The target is a spermine/spermidine acetyltransferase from Sphingobacterium, and the sequence used may be just one domain of it.

Target sequence: MIPIVYRRAMESDLTFLLDLLLKTMTQHLIAAALPTTRDSHLQRIKYKFEHAAIIEYNHIPIGLLKTEKGRAHIELIQIQIDPRYQGKGLGKKILKDLINEAIYEGKSISLHVLKTNKAQKLYFSLGFEIIGEDEHSYHMKYSNKDKILKNRSAL

Starting nanobody: EVQLVESGGGLVQPGRSLTLSCAASGFIFSDLYSGWYRQAPGKQRELVAAIQGDDINYADSVKGRFTISRDNAKNSIYLQMNSLRPEDTALYYCAAEDFPRFKMYWGQGTQVTVSS

Backbone model:
Amino acid sequence: MIPIVYRRAMESDLTFLLDLLLKTMTQHLIAAALPTTRDSHLQRIKYKFEHAAIIEYNHIPIGLLKTEKGRAHIELIQIQIDPRYQGKGLGKKILKDLINEAIYEGKSISLHVLKTNKAQKLYFSLGFEIIGEDEHSYHMKYSNKDKILKNRSAL
Amino acid sequence: EVQLVESGGGLVQPGRSLTLSCAASGFIFSDLYSGWYRQAPGKQRELVAAIQGDDINYADSVKGRFTISRDNAKNSIYLQMNSLRPEDTALYYCAAEDFPRFKMYWGQGTQVTVSS
Repeated sequence: MIPIVYRRAMESDLTFLLDLLLKTMTQHLIAAALPTTRDSHLQRIKYKFEHAAIIEYNHIPIGLLKTEKGRAHIELIQIQIDPRYQGKGLGKKILKDLINEAIYEGKSISLHVLKTNKAQKLYFSLGFEIIGEDEHSYHMKYSNKDKILKNRSAL
Repeated sequence: EVQLVESGGGLVQPGRSLTLSCAASGFIFSDLYSGWYRQAPGKQRELVAAIQGDDINYADSVKGRFTISRDNAKNSIYLQMNSLRPEDTALYYCAAEDFPRFKMYWGQGTQVTVSS
């Protein structure tokens, strides 16, 4: 079985990404009273687009991973997987890979998640904790405080 | 705290021009989807113009007459409205979406009235 591959997102991917957001986010955005027009989804895709990667499985685009990586911190801006490929542990694997990278480099990870989105349960199971809350969303963080005290080479 | 403050509305005659301004505090326009919406009496709020980075989008009804711009040094966006028509009469709102936080911010609105 061919493993997950990441590639930089390009303008030619916008149709795929628009369809992906429509399938994965529309009902949650409605519940949060956010716009769900085609233009709004397109602009969400284009936000920090230089940080966007296409997730491929068996050479087929199946998702989006958008992260902004700084010196001490990784922001997970977006992770969406096509519903046809959900429930196979792929989201957990992608998140574990990101967490392992963060541990190796001594970084924390944060994200925002809509309260209606069941992905919260996965984030909790991986060690993310709620550190803030807005009307419709949680701010969650994977803290690496104890791991930051260790020498990177000892990992 | 995010605040959006609009200015520049008023009463003008058809064919004249107005410039709307929106100054932001608590975030930076340059990375966020932001723009202008309008709501006429008895109508739904509609997008007029939006800007994110270098991407600009206009409603069909205002193309060629309205121009959106951003001044990053002043952290402000502008709507230049030329060749105004009575149909442009509406309450105009500045808006921005903080997508990473799933929040939409709105200004208080500024009235534009086009009448002889």

The site spans helices, strands and loops. The binder's CDR1 and CDR2 loops meet a helix bearing target Asp39, Gln43 and Lys46. Its CDR3 reaches target Arg44, Tyr47 and a largely hydrophobic patch formed by Met25, Leu29, Leu34, His112, Val113 and Leu114. Numbering is sequential along each chain and follows no antibody scheme. All structures and outcomes here are computed, not measured.

Problem 1. Binder Tyr33 in CDR1 rests against target Gln43, and Phe102 in CDR3 sits in the hydrophobic patch. What do Tyr33Arg and Phe102Tyr do together?

Solution. The modelled interface improves, and both mutations are kept. Arg33 still touches Gln43 and adds a salt bridge to target Asp39, while Tyr102 holds the patch and also reaches target Ser137. Either gain could be responsible.

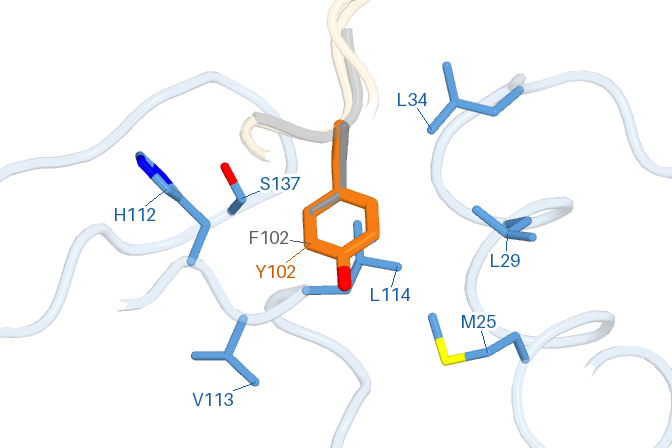
Phe102Tyr amid target Met25, Leu34, His112 and Ser137, with the old side chain gray, the new one orange and target residues blue. In every panel, a dashed line is a polar contact in that particular model; the text goes by what most predictions agree on, which may be fewer bonds.

Problem 2. In CDR3, Phe99 lies against target Arg44, Tyr47 and Gln78, and Pro100 also touches Tyr47. How do Phe99Asp and Pro100Lys fare?

Solution. Predicted affinity decreases sharply, and the pair is dropped. The binder cannot be placed reliably, so its contacts are unknown. Trading two rings for charges may remove important packing.

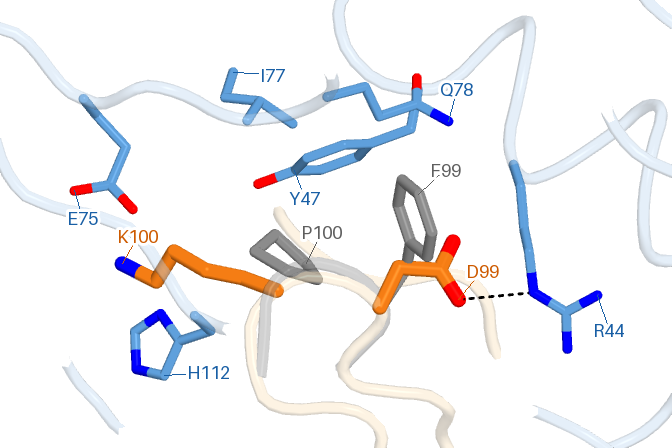
Phe99Asp and Pro100Lys with target Arg44, Tyr47 and Gln78.

Problem 3. Asn57 in CDR2 hydrogen-bonds to target Asp39, and binder Tyr102 occupies the patch. What follows from Asn57Thr with Tyr102Phe?

Solution. Predicted affinity is about the same, so the best design so far stands. Thr57 preserves the hydrogen bond, and Phe102 keeps the patch contacts apart from target Leu29. Both swaps appear conservative.

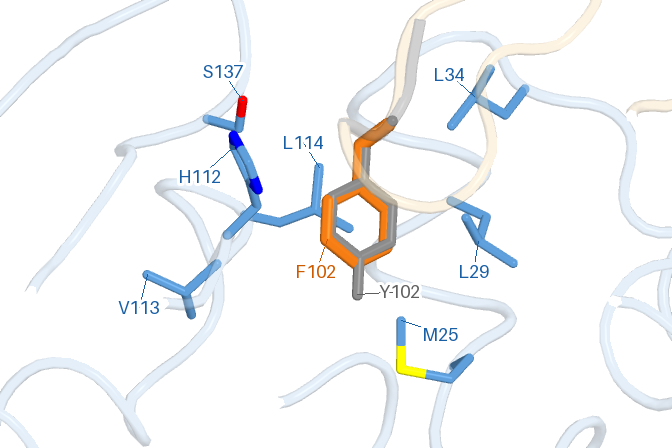
Tyr102Phe with target Met25, Leu29, Leu34 and Leu114.

Problem 4. Gln52 in CDR2 hydrogen-bonds to the backbone of target Gln43. Arg101 in CDR3 touches target His112 and makes a backbone hydrogen bond with Ser137. What happens with Gln52Tyr and Arg101Trp?

Solution. The modelled interaction gets much weaker, and neither mutation is kept. No dependable pose emerges, perhaps because bulky rings fit poorly at these polar contacts.

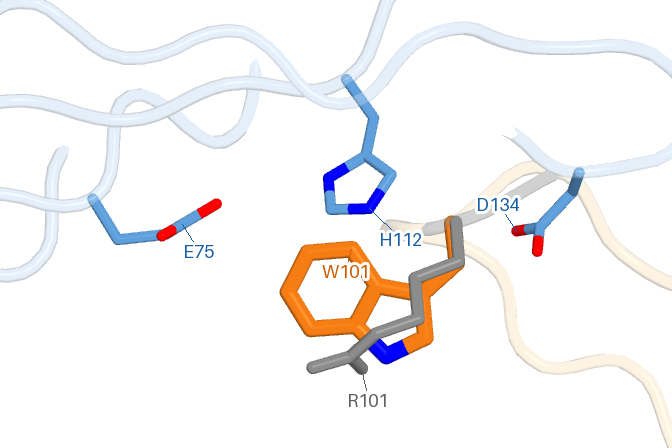
Arg101Trp with target Glu75, His112 and Asp134.

Problem 5. Binder Arg33 pairs with target Asp39, and Glu97 in CDR3 with target Arg44. What is the effect of Arg33Ser and Glu97Arg?

Solution. The modelled interface deteriorates badly, and the pair is discarded. The pose is uncertain, but both salt bridges are presumably lost, and Arg97 would face another positive charge.

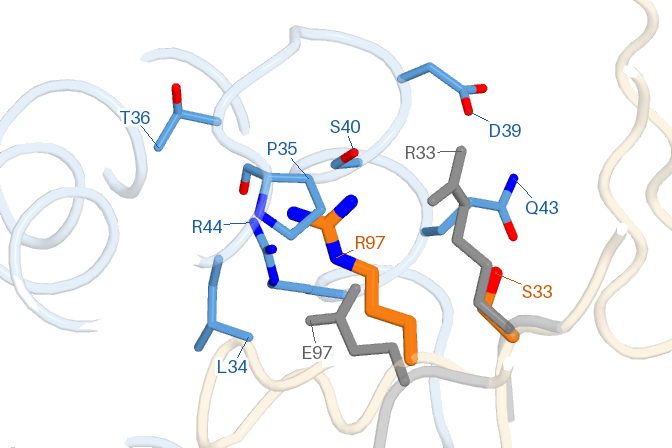
Glu97Arg and Arg33Ser, overlaid on the earlier design's pose, with target Asp39, Gln43 and Arg44.

Problem 6. With binder Glu97 bridging to target Arg44 and binder Tyr102 in the patch, how do Glu97His and Tyr102Ile perform?

Solution. A large decrease in predicted affinity rules them out. No trustworthy placement is found. Histidine lacks the negative charge, and isoleucine probably covers less of the patch.

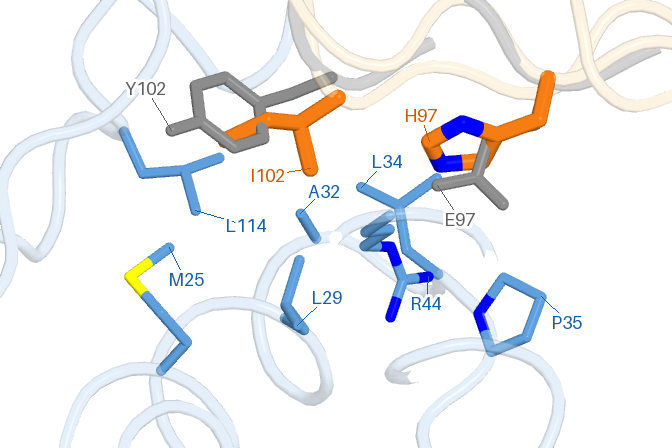
Tyr102Ile and Glu97His, overlaid on the earlier design's pose, with target Met25, Leu34 and Arg44.

Problem 7. In CDR3, Lys103 forms a salt bridge with target Asp134, and Met104 touches target Leu34 and Pro35. What do Lys103Ala and Met104Phe bring?

Solution. The modelled interaction gets weaker, so both are set aside. Ala103 only grazes Leu34, and Phe104 retains just Pro35. The lost salt bridge and reduced packing may both contribute.

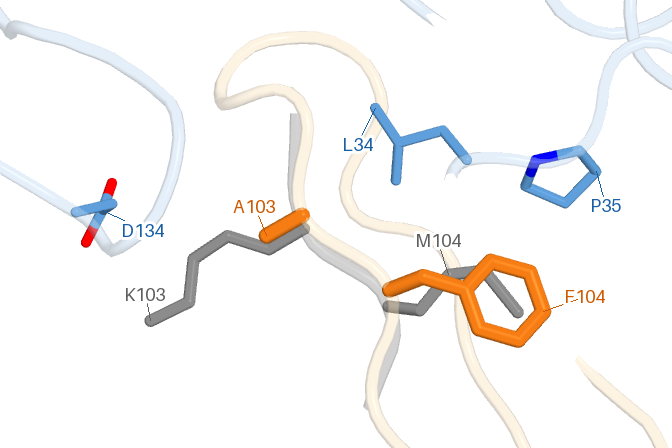
Met104Phe and Lys103Ala with target Leu34, Pro35 and Asp134.

Problem 8. Binder Arg33 pairs with target Asp39, while binder Phe99 contacts target Arg44, Tyr47 and Gln78. What comes of Arg33Asn and Phe99Arg?

Solution. Predicted affinity decreases steeply, and the pair is dropped. The pose is unresolved, but asparagine cannot form the salt bridge, and Arg99 may be repelled by target Arg44.

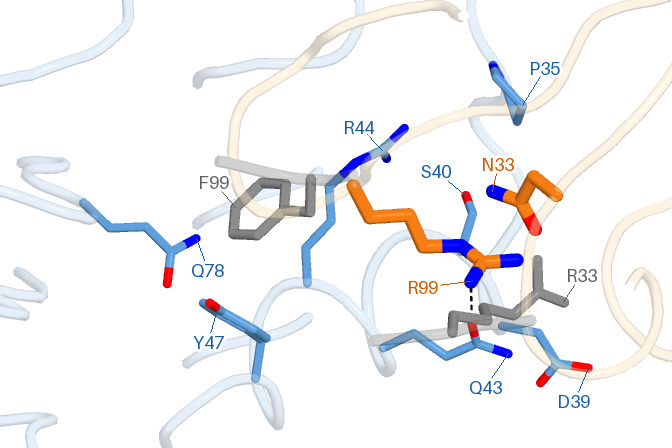
Phe99Arg and Arg33Asn with target Asp39, Arg44 and Tyr47.

Problem 9. Binder Pro100 touches target Tyr47, and binder Tyr102 spans the patch. How does the design respond to Pro100Arg and Tyr102Ile?

Solution. The modelled interface deteriorates, and the variant is not kept. Arg100 gains a salt bridge to target Glu68 and hydrogen bonds with Tyr47 and His112, although it nears the positive Lys48. Ile102 loses target Met25, Leu29, Leu34 and Ser137, which may outweigh those gains.

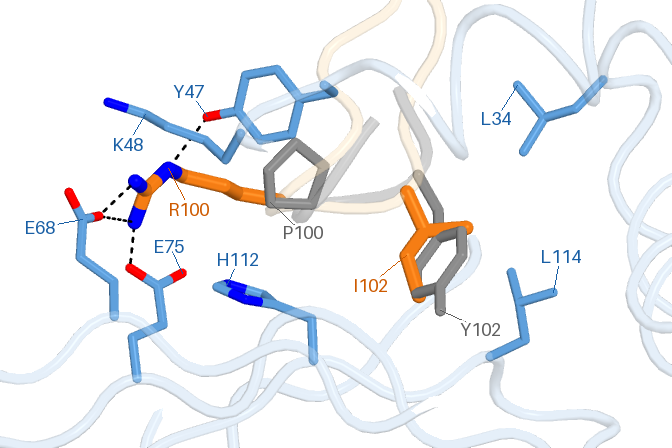
Tyr102Ile and Pro100Arg with target Tyr47, Glu68, His112 and Leu114.

Problem 10. Binder Gln52 bonds to the target backbone at Gln43, and binder Tyr102 lies in the patch. What about Gln52Phe with Tyr102Pro?

Solution. The modelled interaction gets far weaker, and both are rejected. There is no reliable pose to inspect. Phenylalanine's side chain cannot make the hydrogen bond, and proline may distort CDR3 while leaving the patch uncovered.

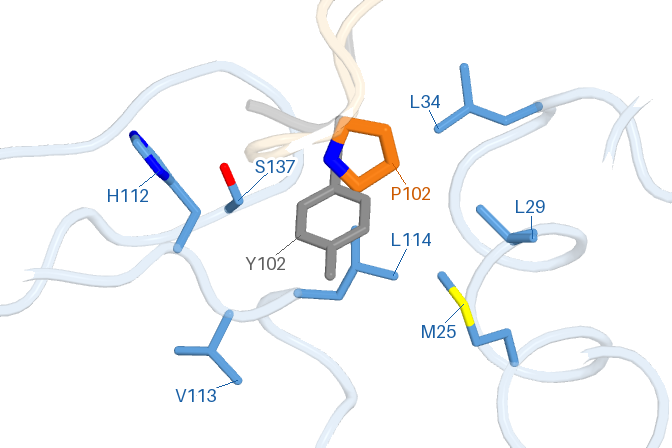
Tyr102Pro with target Met25, Leu29, Leu34 and His112.

Problem 11. Binder Asn57 hydrogen-bonds to target Asp39, and binder Pro100 rests on target Tyr47. What results from Asn57Leu and Pro100Arg?

Solution. Predicted affinity increases, making this the best design so far. Leu57 touches Asp39 without the hydrogen bond. Arg100 bridges to target Glu68, hydrogen-bonds to Tyr47 and lies against Ile77, despite nearby Lys48. Elsewhere, binder Asp55 gains a hydrogen bond to target Gln43. Arginine is the likelier contributor, which would point to Ile102 as the liability in round 9, but neither round isolates it.

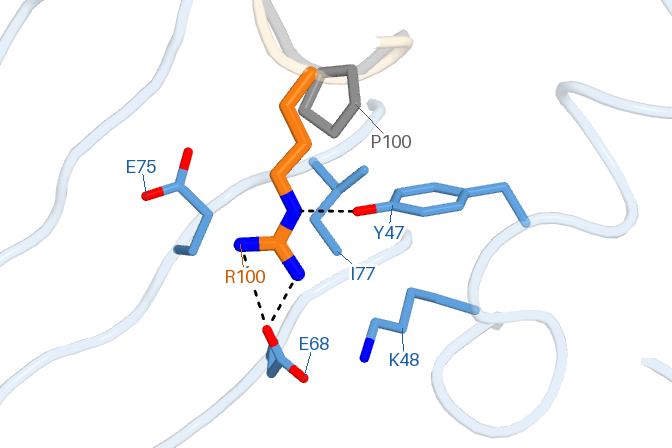
Pro100Arg with target Tyr47, Lys48, Glu68, Glu75 and Ile77.

Problem 12. Binder Arg33 now contacts target Asp39, Ser40 and Gln43, and binder Leu57 also touches Asp39. What do Arg33Asp and Leu57Thr do?

Solution. The modelled interaction gets weaker, and the pair is dropped. Asp33 merely brushes target Tyr47, Thr57 hydrogen-bonds to target Gln43, and binder Lys103 loses its salt bridge. Reversing the charge near Asp39 plausibly shifts the binder.

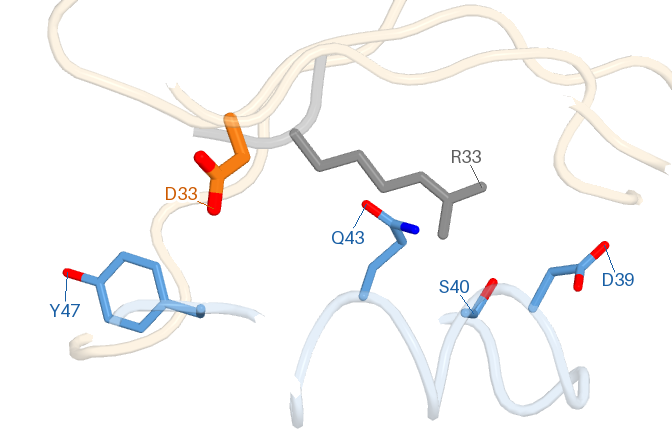
Arg33Asp with target Asp39, Ser40, Gln43 and Tyr47.

Problem 13. Binder Gln52 still bonds to target Gln43, and binder Tyr102 still covers most of the patch. How do Gln52Phe and Tyr102Pro fare now that the binder carries Leu57 and Arg100?

Solution. Predicted affinity again decreases greatly, and neither is kept. With no credible pose, it seems that Arg100 cannot make up for what this pair removes.

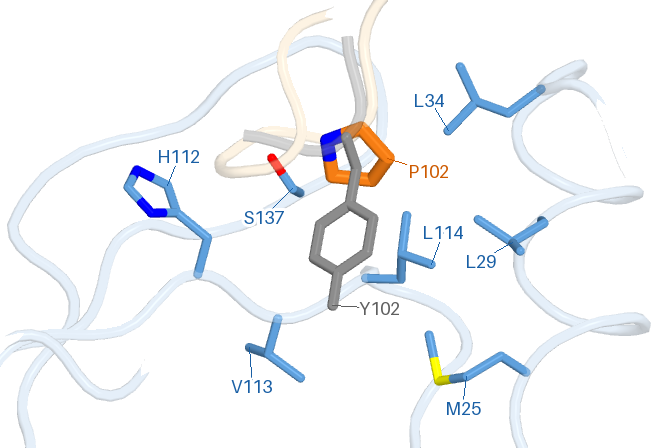
Tyr102Pro, overlaid on the earlier design's pose, with target Met25, Leu34 and Leu114.

Problem 14. Asp31 in CDR1 scarcely reaches target Tyr47, and binder Leu57 leans on target Asp39. What is the effect of Asp31Phe and Leu57Ile?

Solution. The modelled interface deteriorates, so the best design so far is unchanged. Phe31 stays at the margin, and Ile57 adds contact with target Gln43. Binder Arg33 loses its salt bridge to Asp39, an indirect change that may explain the result.

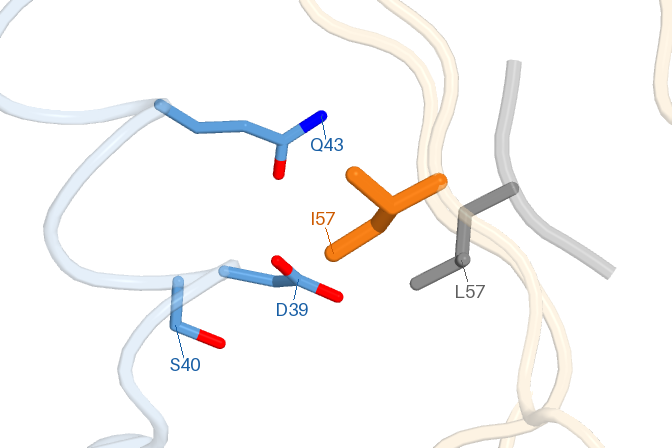
Leu57Ile with target Asp39, Ser40 and Gln43.

Problem 15. Ile28 in CDR1 makes no lasting contact with the target, while binder Leu57 touches target Asp39. What happens with Ile28Ala and Leu57Thr?

Solution. The modelled interaction gets stronger, and both mutations are carried forward. Thr57 keeps the packing and restores a hydrogen bond to Asp39, a plausible benefit. Ala28 remains off the interface, so contacts cannot explain any part it plays.

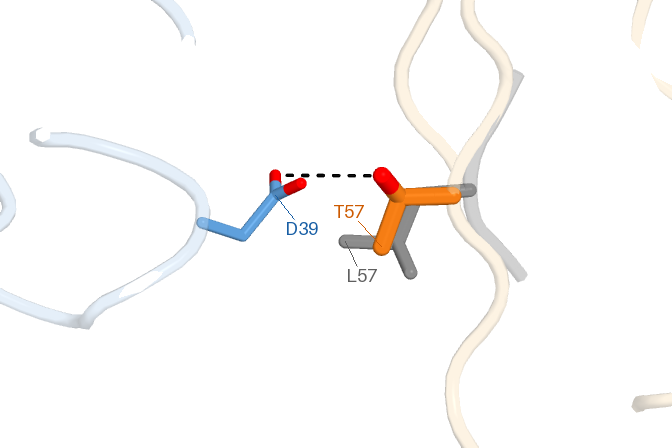
Leu57Thr with target Asp39.

Problem 16. Binder Arg33 engages target Asp39 and Gln43, and binder Tyr102 sits in the patch. How do Arg33Asn and Tyr102Phe perform?

Solution. Predicted affinity decreases, and both are discarded. Asn33 hydrogen-bonds to Gln43, but Asp39 loses the salt bridge and its hydrogen bond with binder Thr57. Phe102 gives up target Leu29 and Ser137 and gains Val113. Since Tyr102Phe was tolerated in round 3, Arg33Asn is the likelier cause.

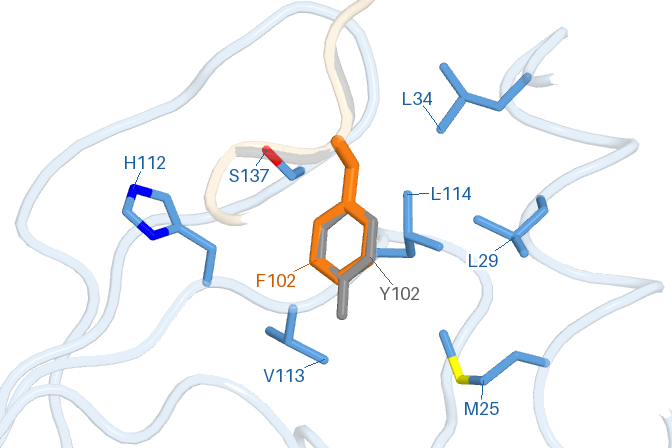
Tyr102Phe with target Leu29, His112, Val113 and Ser137.

Problem 17. Binder Arg33 bridges to target Asp39, and binder Met104 touches target Pro35. What follows from Arg33Lys and Met104Leu?

Solution. The modelled interface deteriorates severely, and the pair is rejected. Leu104 keeps Pro35. Lys33 touches target Gln43 but forms no salt bridge, and binder Thr57 also loses Asp39. Positive charge alone may be insufficient without arginine's reach and geometry.

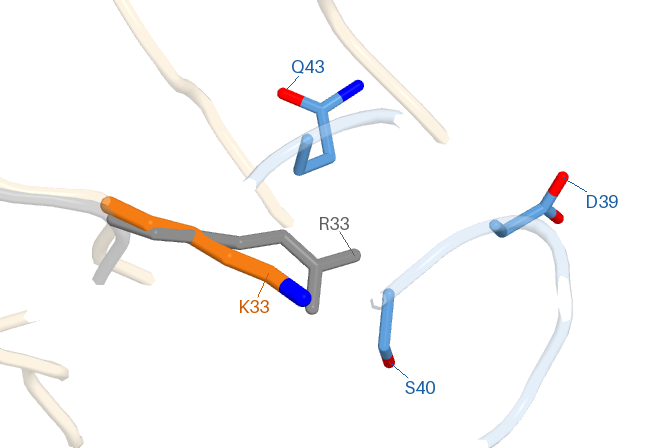
Arg33Lys with target Asp39, Ser40 and Gln43.

The best design overall comes from round 15 and carries Ile28Ala, Tyr33Arg, Asn57Thr, Pro100Arg and Phe102Tyr. Its predicted affinity is far higher than at the start, and its interface is modelled with moderate confidence.

Final nanobody: EVQLVESGGGLVQPGRSLTLSCAASGFAFSDLRSGWYRQAPGKQRELVAAIQGDDITYADSVKGRFTISRDNAKNSIYLQMNSLRPEDTALYYCAAEDFRRYKMYWGQGTQVTVSS

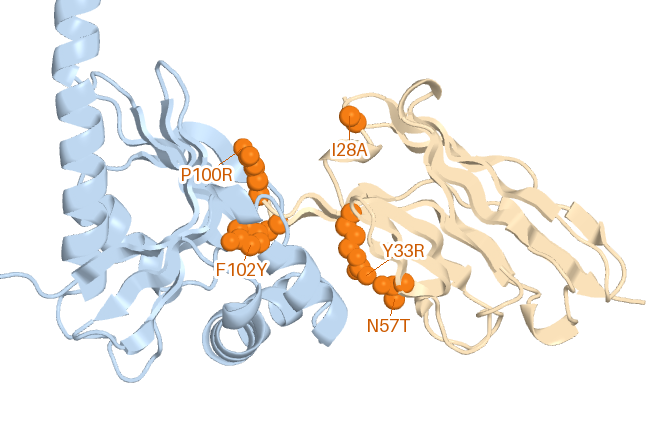
The whole final complex, with the target pale blue, the binder pale orange and side chains that differ from the start as orange spheres.

The predictions favor a binder that engages target Asp39 through Arg33 and a small hydrogen-bonding side chain such as Thr57. They also favor matched charges: binder Asp55 with target Lys46, binder Glu97 with target Arg44, binder Arg100 with target Glu68, and binder Arg101 and Lys103 with target Asp134. In CDR3, aromatic rings suit position 99, against target Arg44 and Tyr47, and position 102, in the hydrophobic patch. Binder Gln52 supplies a hydrogen bond to the target backbone, and binder Met104 covers target Pro35.

The predictions disfavor replacing binder Arg33, even with lysine, or removing the acid at 97. They also count against a charge at 99, an aromatic ring at 52, and isoleucine or proline at 102. Because every round changes two residues, each of these single-position preferences remains an inference.